The starting design was a 64-residue minibinder, two helices joined by a short loop, set against a tyrosine-specific protein phosphatase domain-containing protein from Spirochaetota.

Target sequence: MATFILNKYEAAKFKPTSSGTNVMIRVTSPEDNFLPLEHENDFDDILTLKFYDFTEEQNGLTVFSEQHYDSIINFFQKHKMCDNMIIHCDQGMSRSAGIAVGWFLFKDERSSIYKLYHSGKHMPNRLIVKTFCKMLQKDMTLINKWEKEKLDIFKKQAGL

Starting binder sequence: SEVEKELERLQKEAKAAFKKYEKLQKKGKFSIKEQKKLNKVKKRMLELEEELAEVRKKYKKEKN

Here is the predicted structure of the unmutated complex.
Amino acid sequence: MATFILNKYEAAKFKPTSSGTNVMIRVTSPEDNFLPLEHENDFDDILTLKFYDFTEEQNGLTVFSEQHYDSIINFFQKHKMCDNMIIHCDQGMSRSAGIAVGWFLFKDERSSIYKLYHSGKHMPNRLIVKTFCKMLQKDMTLINKWEKEKLDIFKKQAGL
Amino acid sequence: SEVEKELERLQKEAKAAFKKYEKLQKKGKFSIKEQKKLNKVKKRMLELEEELAEVRKKYKKEKN
């Protein structure tokens, strides 16, 4: 079982394995269109969602909500035993990373969350992470610590 | 040395990027354009973190 956190261009080219279950969650902004997938028919299931990468309500703009959470958790339950979970957004940094934290919370894979926050490639969307923790009744203490550690390390490197 | 100059340049850029990130993050409300700007800053911060780690490795080797 592997989890892939991709930007939209990497996702468009992704080749599902010929054996095993390959599923994808696709995220982009409401005004954008998804890039065509080169191998769309080789995926076993695809969930598409559109919301902005905000962490708070923004003048009627679509932000991550409990309705999006419900769609994602139903997808996780349906595909709990998948071989490959592919999650993408536009840059593969924030929205998709937040949903990946949700996936690891759902599977109770704490070490994968630690590695995600320390990867040097992700800054998970906090509204998404907070929603998953609330709805799955998971404590946020370690996630808050790791998020702060990541920022503190950067500040020290910058001489702040 | 050239490595020390590069380290200083990267640290200056990282400081500016973090201050910009912090300012944008604290606004609370911003446009779609501002959110895209914040995401570009976040991405640049991640890149700078990796570049600084690489330059510091070179600095340690230069000292040895």
């Amino acid at each position: 079982m592997a989890t892939f956190i991709l930007n939209k261009y990497e996702a468009a080219k992704f080749k599902p394995t010929s054996s095993g279950t390959n599923v994808m969650i696709r995220v982009t902004s409401p005004e954008d269109n998804f890039l065509p997938l080169e191998h769309e028919n080789d995926f076993d299931d695809i969930l598409t969602l559109k919301f902005y990468d905000f962490t708070e309500e923004q003048n009627g703009l679509t932000v991550f909500s409990e309705q999006h959470y419900d769609s994602i958790i139903n997808f996780f339950q349906k595909h709990k035993m998948c071989d490959n979970m592919i999650i993408h957004c536009d840059q593969g940094m924030s929205r998709s990373a937040g949903i990946a934290v949700g996936w690891f919370l759902f599977k109770d894979e704490r070490s994968s969350i630690y590695k995600l926050y320390h990867s040097g490639k992700h800054m998970p969307n906090r509204l998404i992470v907070k929603t998953f923790c609330k709805m799955l009744q998971k404590d946020m203490t370690l996630i808050n610590k790791w998020e702060k550690e990541k920022l503190d390390i950067f500040k020290k490197q910058a001489g702040l | 040395s050239e490595v020390e100059k590069e380290l200083e340049r990267l640290q200056k850029e990282a400081k500016a990027a973090f201050k910009k990130y912090e300012k944008l993050q604290k606004k609370g409300k911003f446009s779609i354009k501002e959110q895209k700007k914040l995401n570009k800053v976040k991405k640049r911060m991640l890149e700078l973190e990796e570049e600084l780690a690489e330059v510091r490795k070179k600095y340690k080797k230069e000292k040895n």

All structures and effects on binding described here were computed by a prediction model, and none was measured in a laboratory.

Both binder helices met the target's C-terminal helix, with Ala14, Phe18, Met45 and Leu48 gathered around the target's Phe154. The binder's Gln11 and Arg56 hydrogen-bonded to the backbone of target Gln157. In the middle of the interface, binder Lys42 and Leu46 rested on the target's Met93 and Met123. At the far end, binder Phe30, Ile32, Gln35 and Asn39 engaged the target loop running from Tyr52 to Leu61. This design was the first baseline, and each mutant was built from, and compared with, the best design found up to that point.

The first replacement was L52V, in the binder's second helix, and the predicted outcome for binding was essentially no change. Valine still touched the target's Gln157, as leucine had. Binder Leu48 and Arg56 lost some packing, but the position apparently tolerated a shorter hydrophobic side chain.

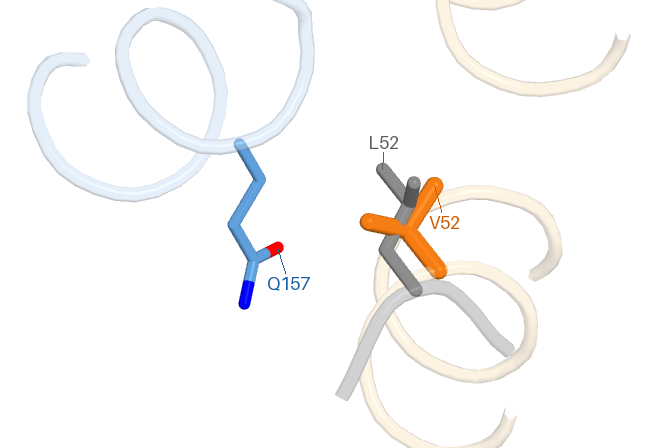
L52V beside the target's Gln157, with the old side chain in gray, the new one in orange and target residues in blue. These views use one predicted model apiece and draw its polar contacts as dashes; a bond that most other predictions lack is treated as absent in the text.

With M45E included, the binder was predicted to fall far short of the baseline. Glutamate remained against the target's Phe154, placing a charge where methionine had offered a flexible, nonpolar surface. Binder Tyr21 also lost its hold on the target's Met123 and Leu151. The cost of burying a carboxylate probably unsettled this hydrophobic cluster.

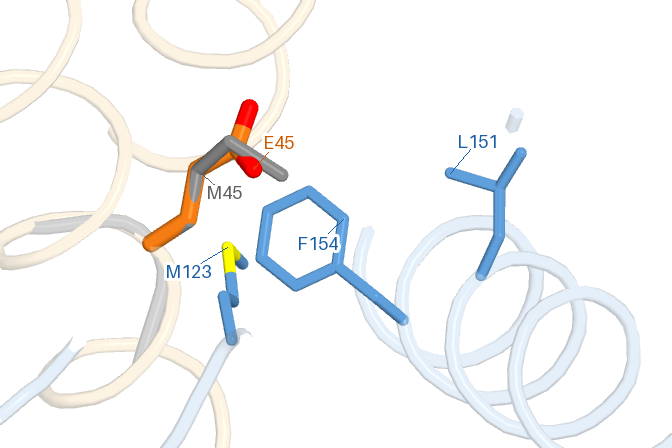
M45E with the target's Met123, Leu151 and Phe154.

Q11L, in the first helix, seemed to diminish predicted affinity sharply. Glutamine had hydrogen-bonded to the backbone of the target's Gln157, which a leucine side chain cannot do. The model could not place this mutant reliably, however, so it remained uncertain whether the missing bond or leucine's branched shape mattered more.

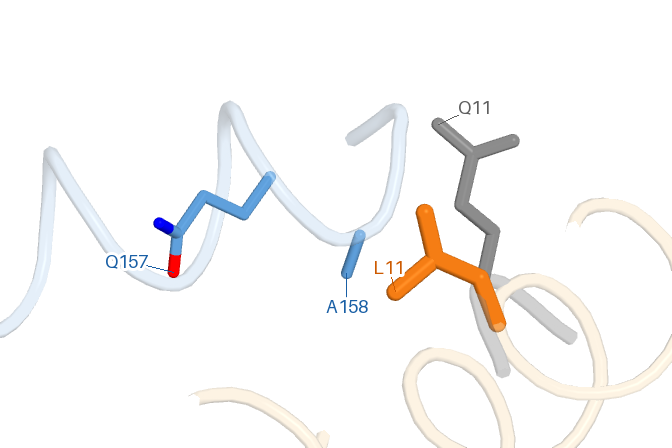
Q11L, laid onto the earlier design's pose, near the target's Gln157 and Ala158.

With Q11E, S31H and K42R in place, the binder underperformed the baseline in the prediction. Glu11 lost the bond to the target's Gln157 backbone, and loop position 31 remained peripheral as histidine. Arg42 gave up contact with target Met93 but formed hydrogen bonds to Ser94 and the backbone of Met123 and Pro124. Despite these new bonds the set fared worse, and no single replacement could be blamed.

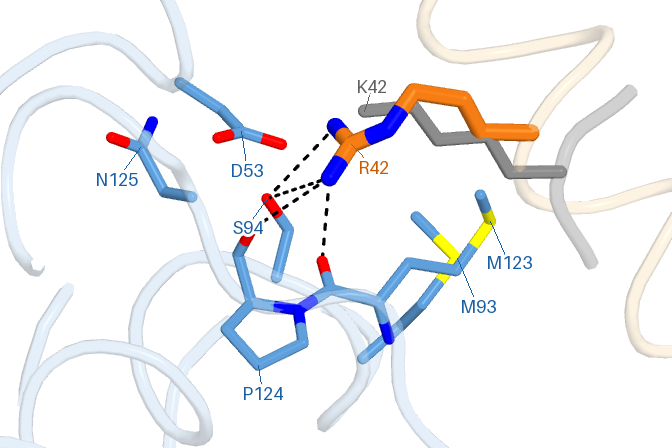
K42R among the target's Met93, Ser94, Met123 and Pro124.

The next replacement was I32R, near the start of the second helix, and the predicted outcome was a decline in binding. Isoleucine had nestled against the target's Tyr52 and Leu61, whereas arginine only grazed Tyr52. This nonpolar patch seemed better served by a compact hydrocarbon than by a long, charged side chain.

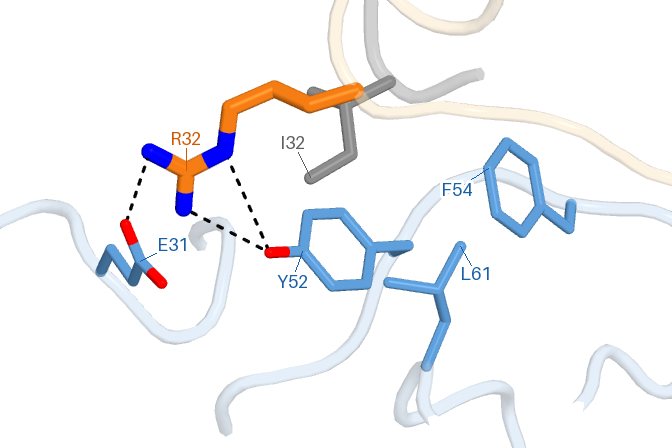
I32R with the target's Tyr52, Phe54 and Leu61.

A mutant carrying F30E, Q35E and L46F was expected to bind far less well than the baseline. Glu30 lost the main-chain hydrogen bond to the target's Gln58. Glu35 kept its bond to the backbone of target Asp53 but brought two negative charges together, and binder Asn39 lost its own bond to Asp53. Phe46 retained leucine's partners and also reached target Lys150. The damage could not be apportioned among the three.

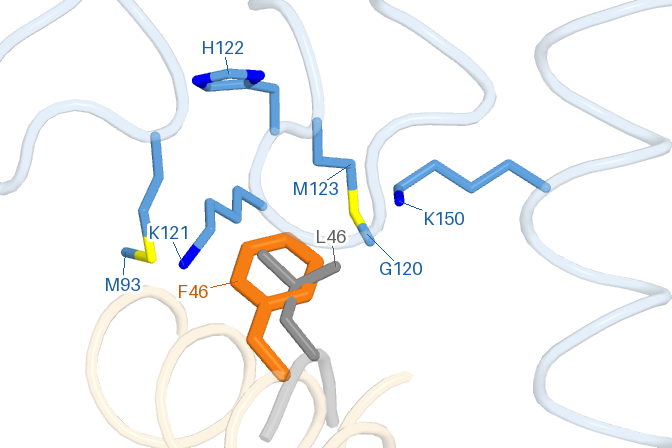
L46F with the target's Met93, Lys121, His122, Met123 and Lys150.

Together, A14L, Y21P and L46Y appeared to lower predicted affinity greatly. No dependable bound structure emerged, leaving only chemistry as a guide. Leucine might have been crowded where Ala14 lay against the target's Phe154 and Ala158. Proline removed the ring that had met target Met123 and Leu151, and could have distorted the first helix. Tyrosine added bulk in Leu46's niche.

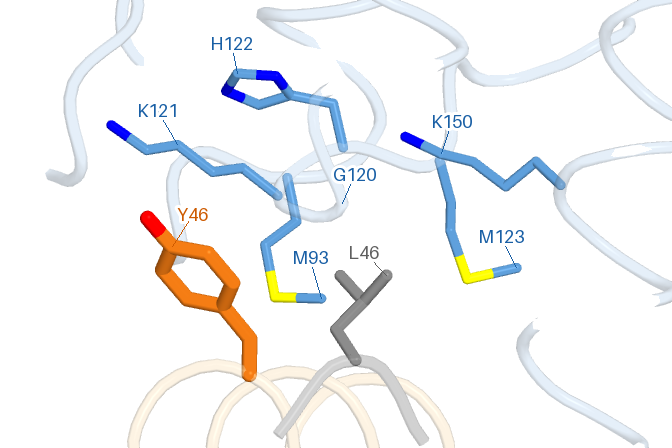
L46Y with the target's Met93, Lys121, His122 and Met123.

With K15V in place, the binder matched the baseline in predicted binding. Valine leaned on the target's Leu160 just as lysine had, suggesting that lysine contributed through its hydrocarbon stem more than its charge.

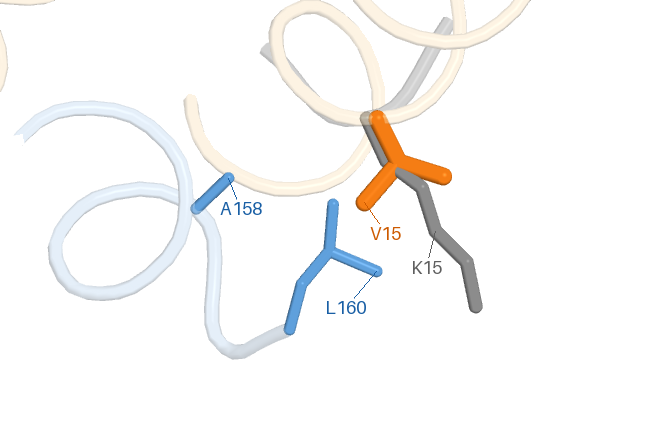
K15V beside the target's Ala158 and Leu160.

Q35H, M45S and L46W were then introduced together, and the predicted outcome was a steep decline. The mutant's position on the target was too uncertain to interpret. Serine offered little to replace methionine against the target's Phe154, tryptophan may have been too large between target Met93 and Met123, and histidine may not have reproduced glutamine's bond to the target's Asp53 backbone.

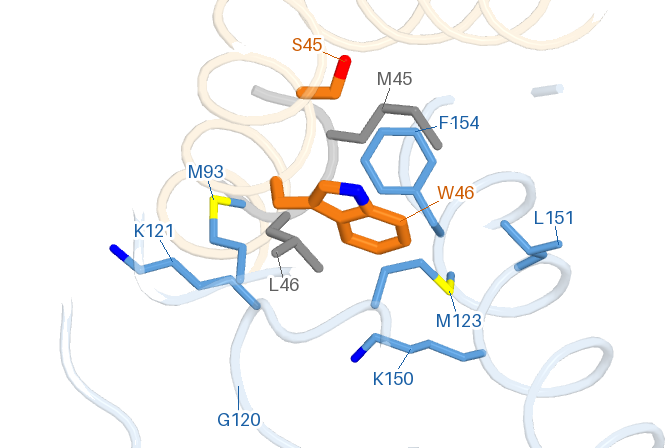
L46W and M45S with the target's Met93, Met123, Leu151 and Phe154.

When K15M, I32N and L48M were included, the binder was predicted to trail the baseline by a wide margin. The methionines preserved the contacts with the target's Leu160 and Phe154, respectively. Asn32 still touched target Tyr52 but lost Leu61, and binder Asn39 lost its bond to target Asp53. Given the result with I32R, a polar residue at position 32 was a plausible culprit, although it was not isolated here.

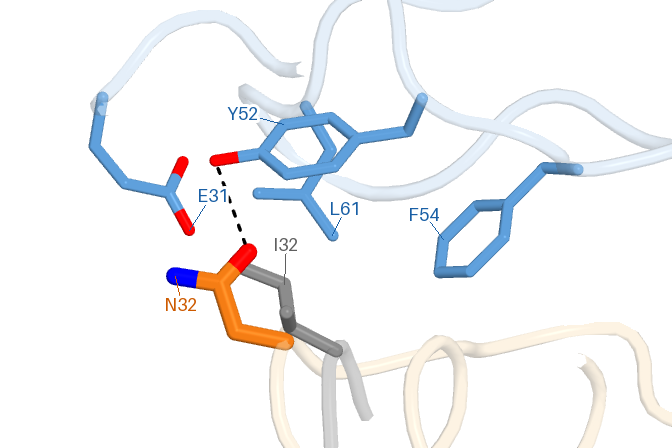
I32N with the target's Tyr52, Phe54 and Leu61.

K15R, in the first helix, seemed to enhance predicted affinity. Arginine kept lysine's contact with the target's Leu160, and it also lay against Ala158 and hydrogen-bonded to its backbone. The guanidinium group probably suited the exposed carbonyl at the end of the target helix, adding something that neither lysine nor valine had supplied. This mutant became the baseline.

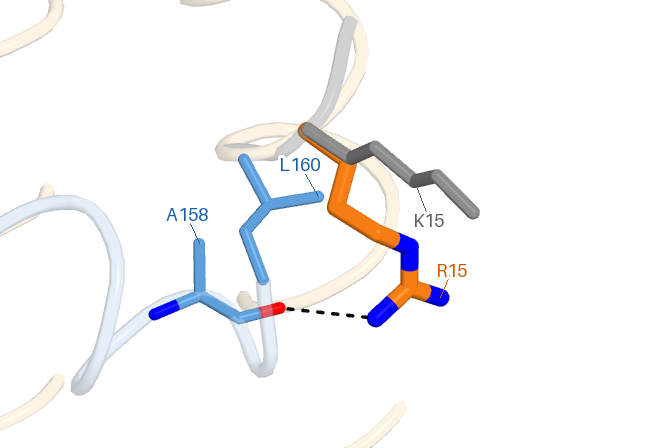
K15R beside the target's Ala158 and Leu160.

With F30L, E49Q and L52M in place, the binder outperformed the baseline in the prediction. Leu30 lost contact with the target's Phe54 but kept the main-chain bond to Gln58. Gln49 exchanged a salt bridge with target Lys150 for contact with Phe154 and a hydrogen bond to Gln157, while Met52 extended from target Gln157 to Ala158. A closer fit along the target helix may have outweighed the lost charge pair. Credit belonged to the group, and all three were carried forward.

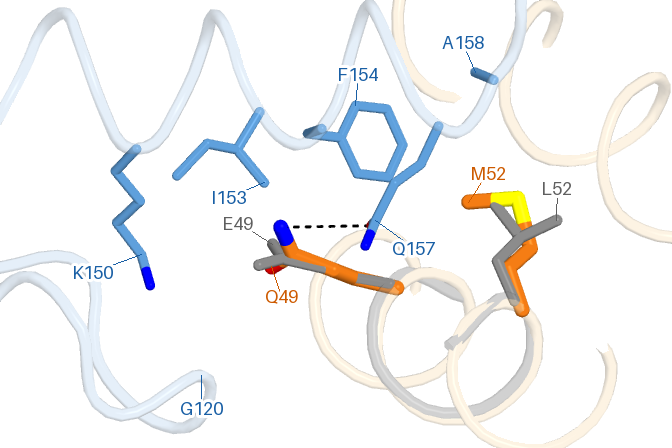
E49Q and L52M with the target's Lys150, Phe154, Gln157 and Ala158.

The next mutant combined I32V, Q35E and A53G, and the predicted outcome was no appreciable change. Val32 retained the target's Tyr52 and Leu61 but lost Phe54. Glu35 again bonded to the backbone of target Asp53 despite their like charges, and binder position 53 made no lasting contact as alanine or glycine. The baseline was kept.

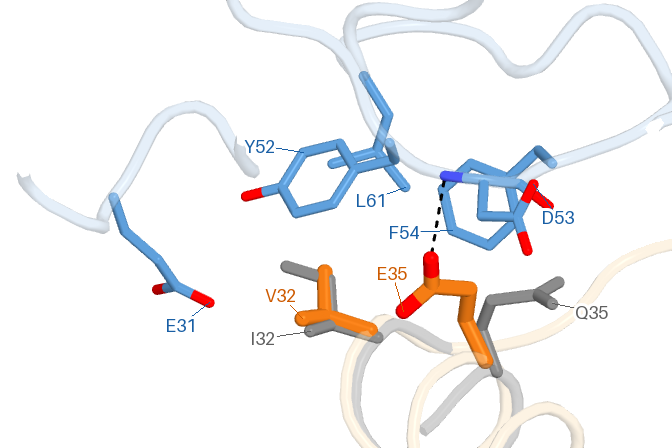
Q35E and I32V with the target's Tyr52, Asp53, Phe54 and Leu61.

With F18W included, the binder was expected to track the baseline closely. Tryptophan kept phenylalanine's contacts with the target's Phe154, Lys155 and Leu160 and added Leu151. The site evidently had room for a larger ring, but the extra contact brought no clear benefit, and Phe18 stayed.

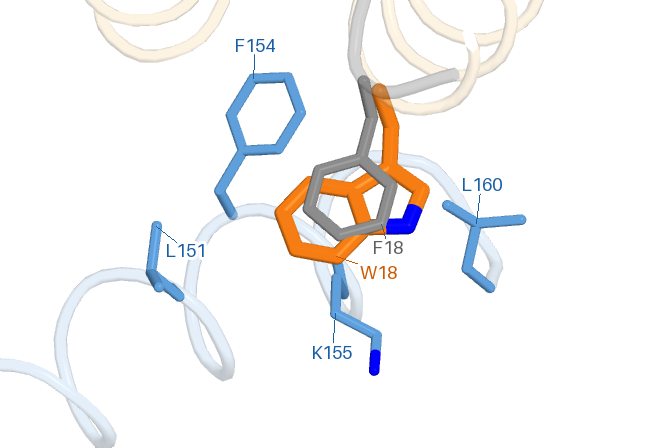
F18W with the target's Leu151, Phe154, Lys155 and Leu160.

Q35E, K36L and A53G together appeared to raise predicted affinity. Leu36 traded lysine's salt bridge with the target's Glu31 for nonpolar contact with Phe54. Glu35 moved away from target Asp53 and hydrogen-bonded to Thr55 and to the backbone of Thr55 and Glu56, while Gly53 of the binder stayed clear of the target. Q35E and A53G had brought no gain alongside I32V, so the difference pointed to Leu36, perhaps helped by retaining Ile32. This mutant became the baseline.

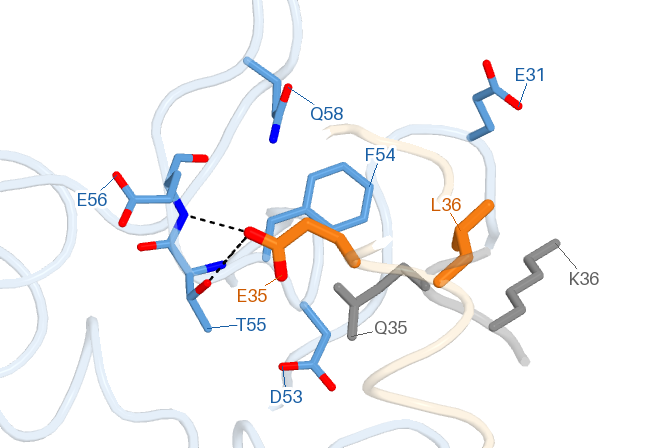
Q35E and K36L with the target's Glu31, Asp53, Phe54, Thr55 and Glu56.

With L30V, L38Y and M52F in place, the binder fell far below the baseline in predicted binding. Val30 lost the main-chain bond to the target's Gln58, Tyr38 found no steady partner where leucine had brushed target Thr55, and Phe52 remained on target Gln157. Binder Gln11, Ala14 and Phe18 each lost an interaction with the target's C-terminal helix. The disturbance thus reached both ends of the interface, but its source was unresolved.

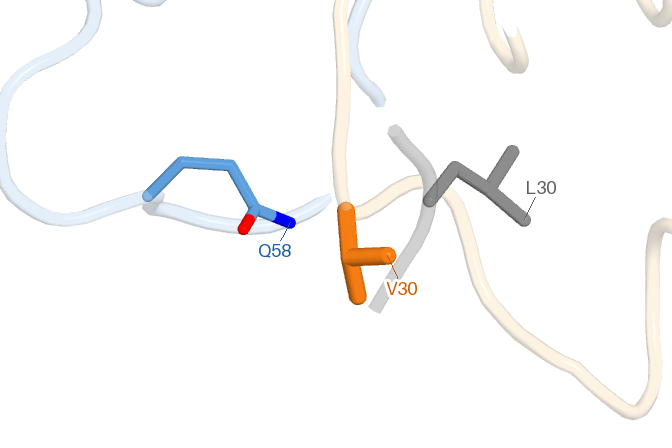
L30V near the target's Gln58, with the old binder laid onto the new pose.

Q11M, R15V and S31G were introduced together, and the predicted outcome was little or no change. Met11 and Val15 gave up the hydrogen bonds to the target's Gln157 and Ala158 backbone, yet both still touched Ala158, and Val15 kept Leu160. Position 31 stayed at the fringe as glycine. Neither bond was therefore indispensable in this setting, and the contacts did not explain why the losses from Q11L and the gain from K15R found no echo here. The baseline was retained.

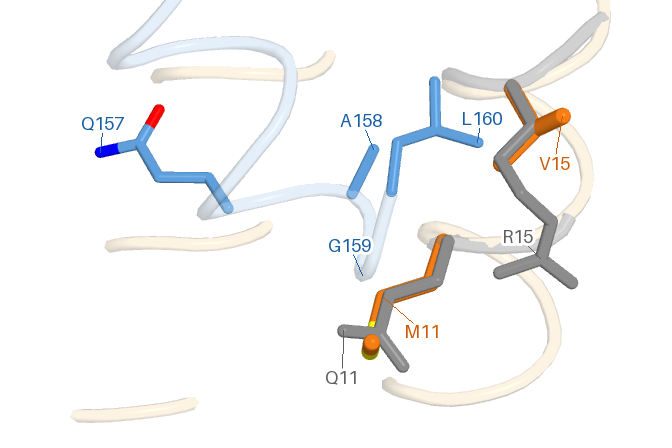
R15V and Q11M with the target's Gln157, Ala158, Gly159 and Leu160.

The best design overall carried K15R, F30L, Q35E, K36L, E49Q, L52M and A53G. It was predicted to bind far better than the starting design, and its interface was modelled with confidence.

Final binder sequence: SEVEKELERLQKEARAAFKKYEKLQKKGKLSIKEELKLNKVKKRMLELQEEMGEVRKKYKKEKN

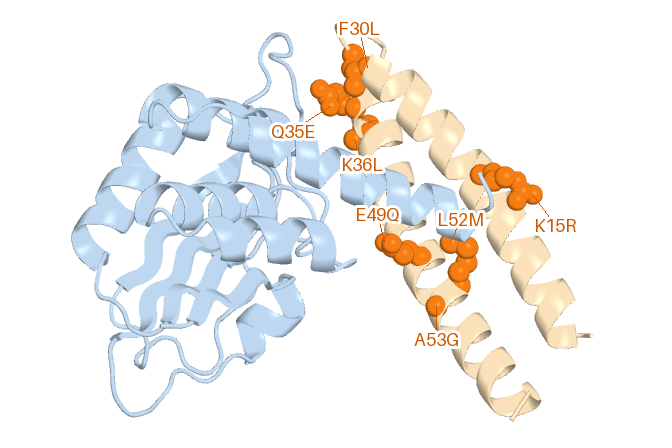
The whole final complex, with the target in pale blue, the binder in pale orange and the side chains that differ from the start as orange spheres.

For this target, the predictions favored a nonpolar core around its Phe154 and Met123, supplied by the binder's small Ala14, aromatic residues at 18 and 21, Met45 and Leu46. Around the end of the target's C-terminal helix, they favored hydrogen-bond donors, namely Gln11, Arg15, Gln49 and Arg56, with an aliphatic or methionine side chain at 52, although nonpolar residues at 11 and 15 were tolerated in one combination. Along the target's Tyr52 to Leu61 loop, they favored compact hydrophobic residues at binder positions 32 and 36, with Glu35, Asn39 and the main chain of residue 30 providing hydrogen bonds.

The clearest replacements to avoid were glutamate at binder position 45, arginine at 32 and leucine at 11. Aromatic residues at 46, proline at 21, asparagine at 32, serine at 45 and phenylalanine at 52 also warranted caution, though each appeared only alongside other replacements in mutants predicted to bind far worse.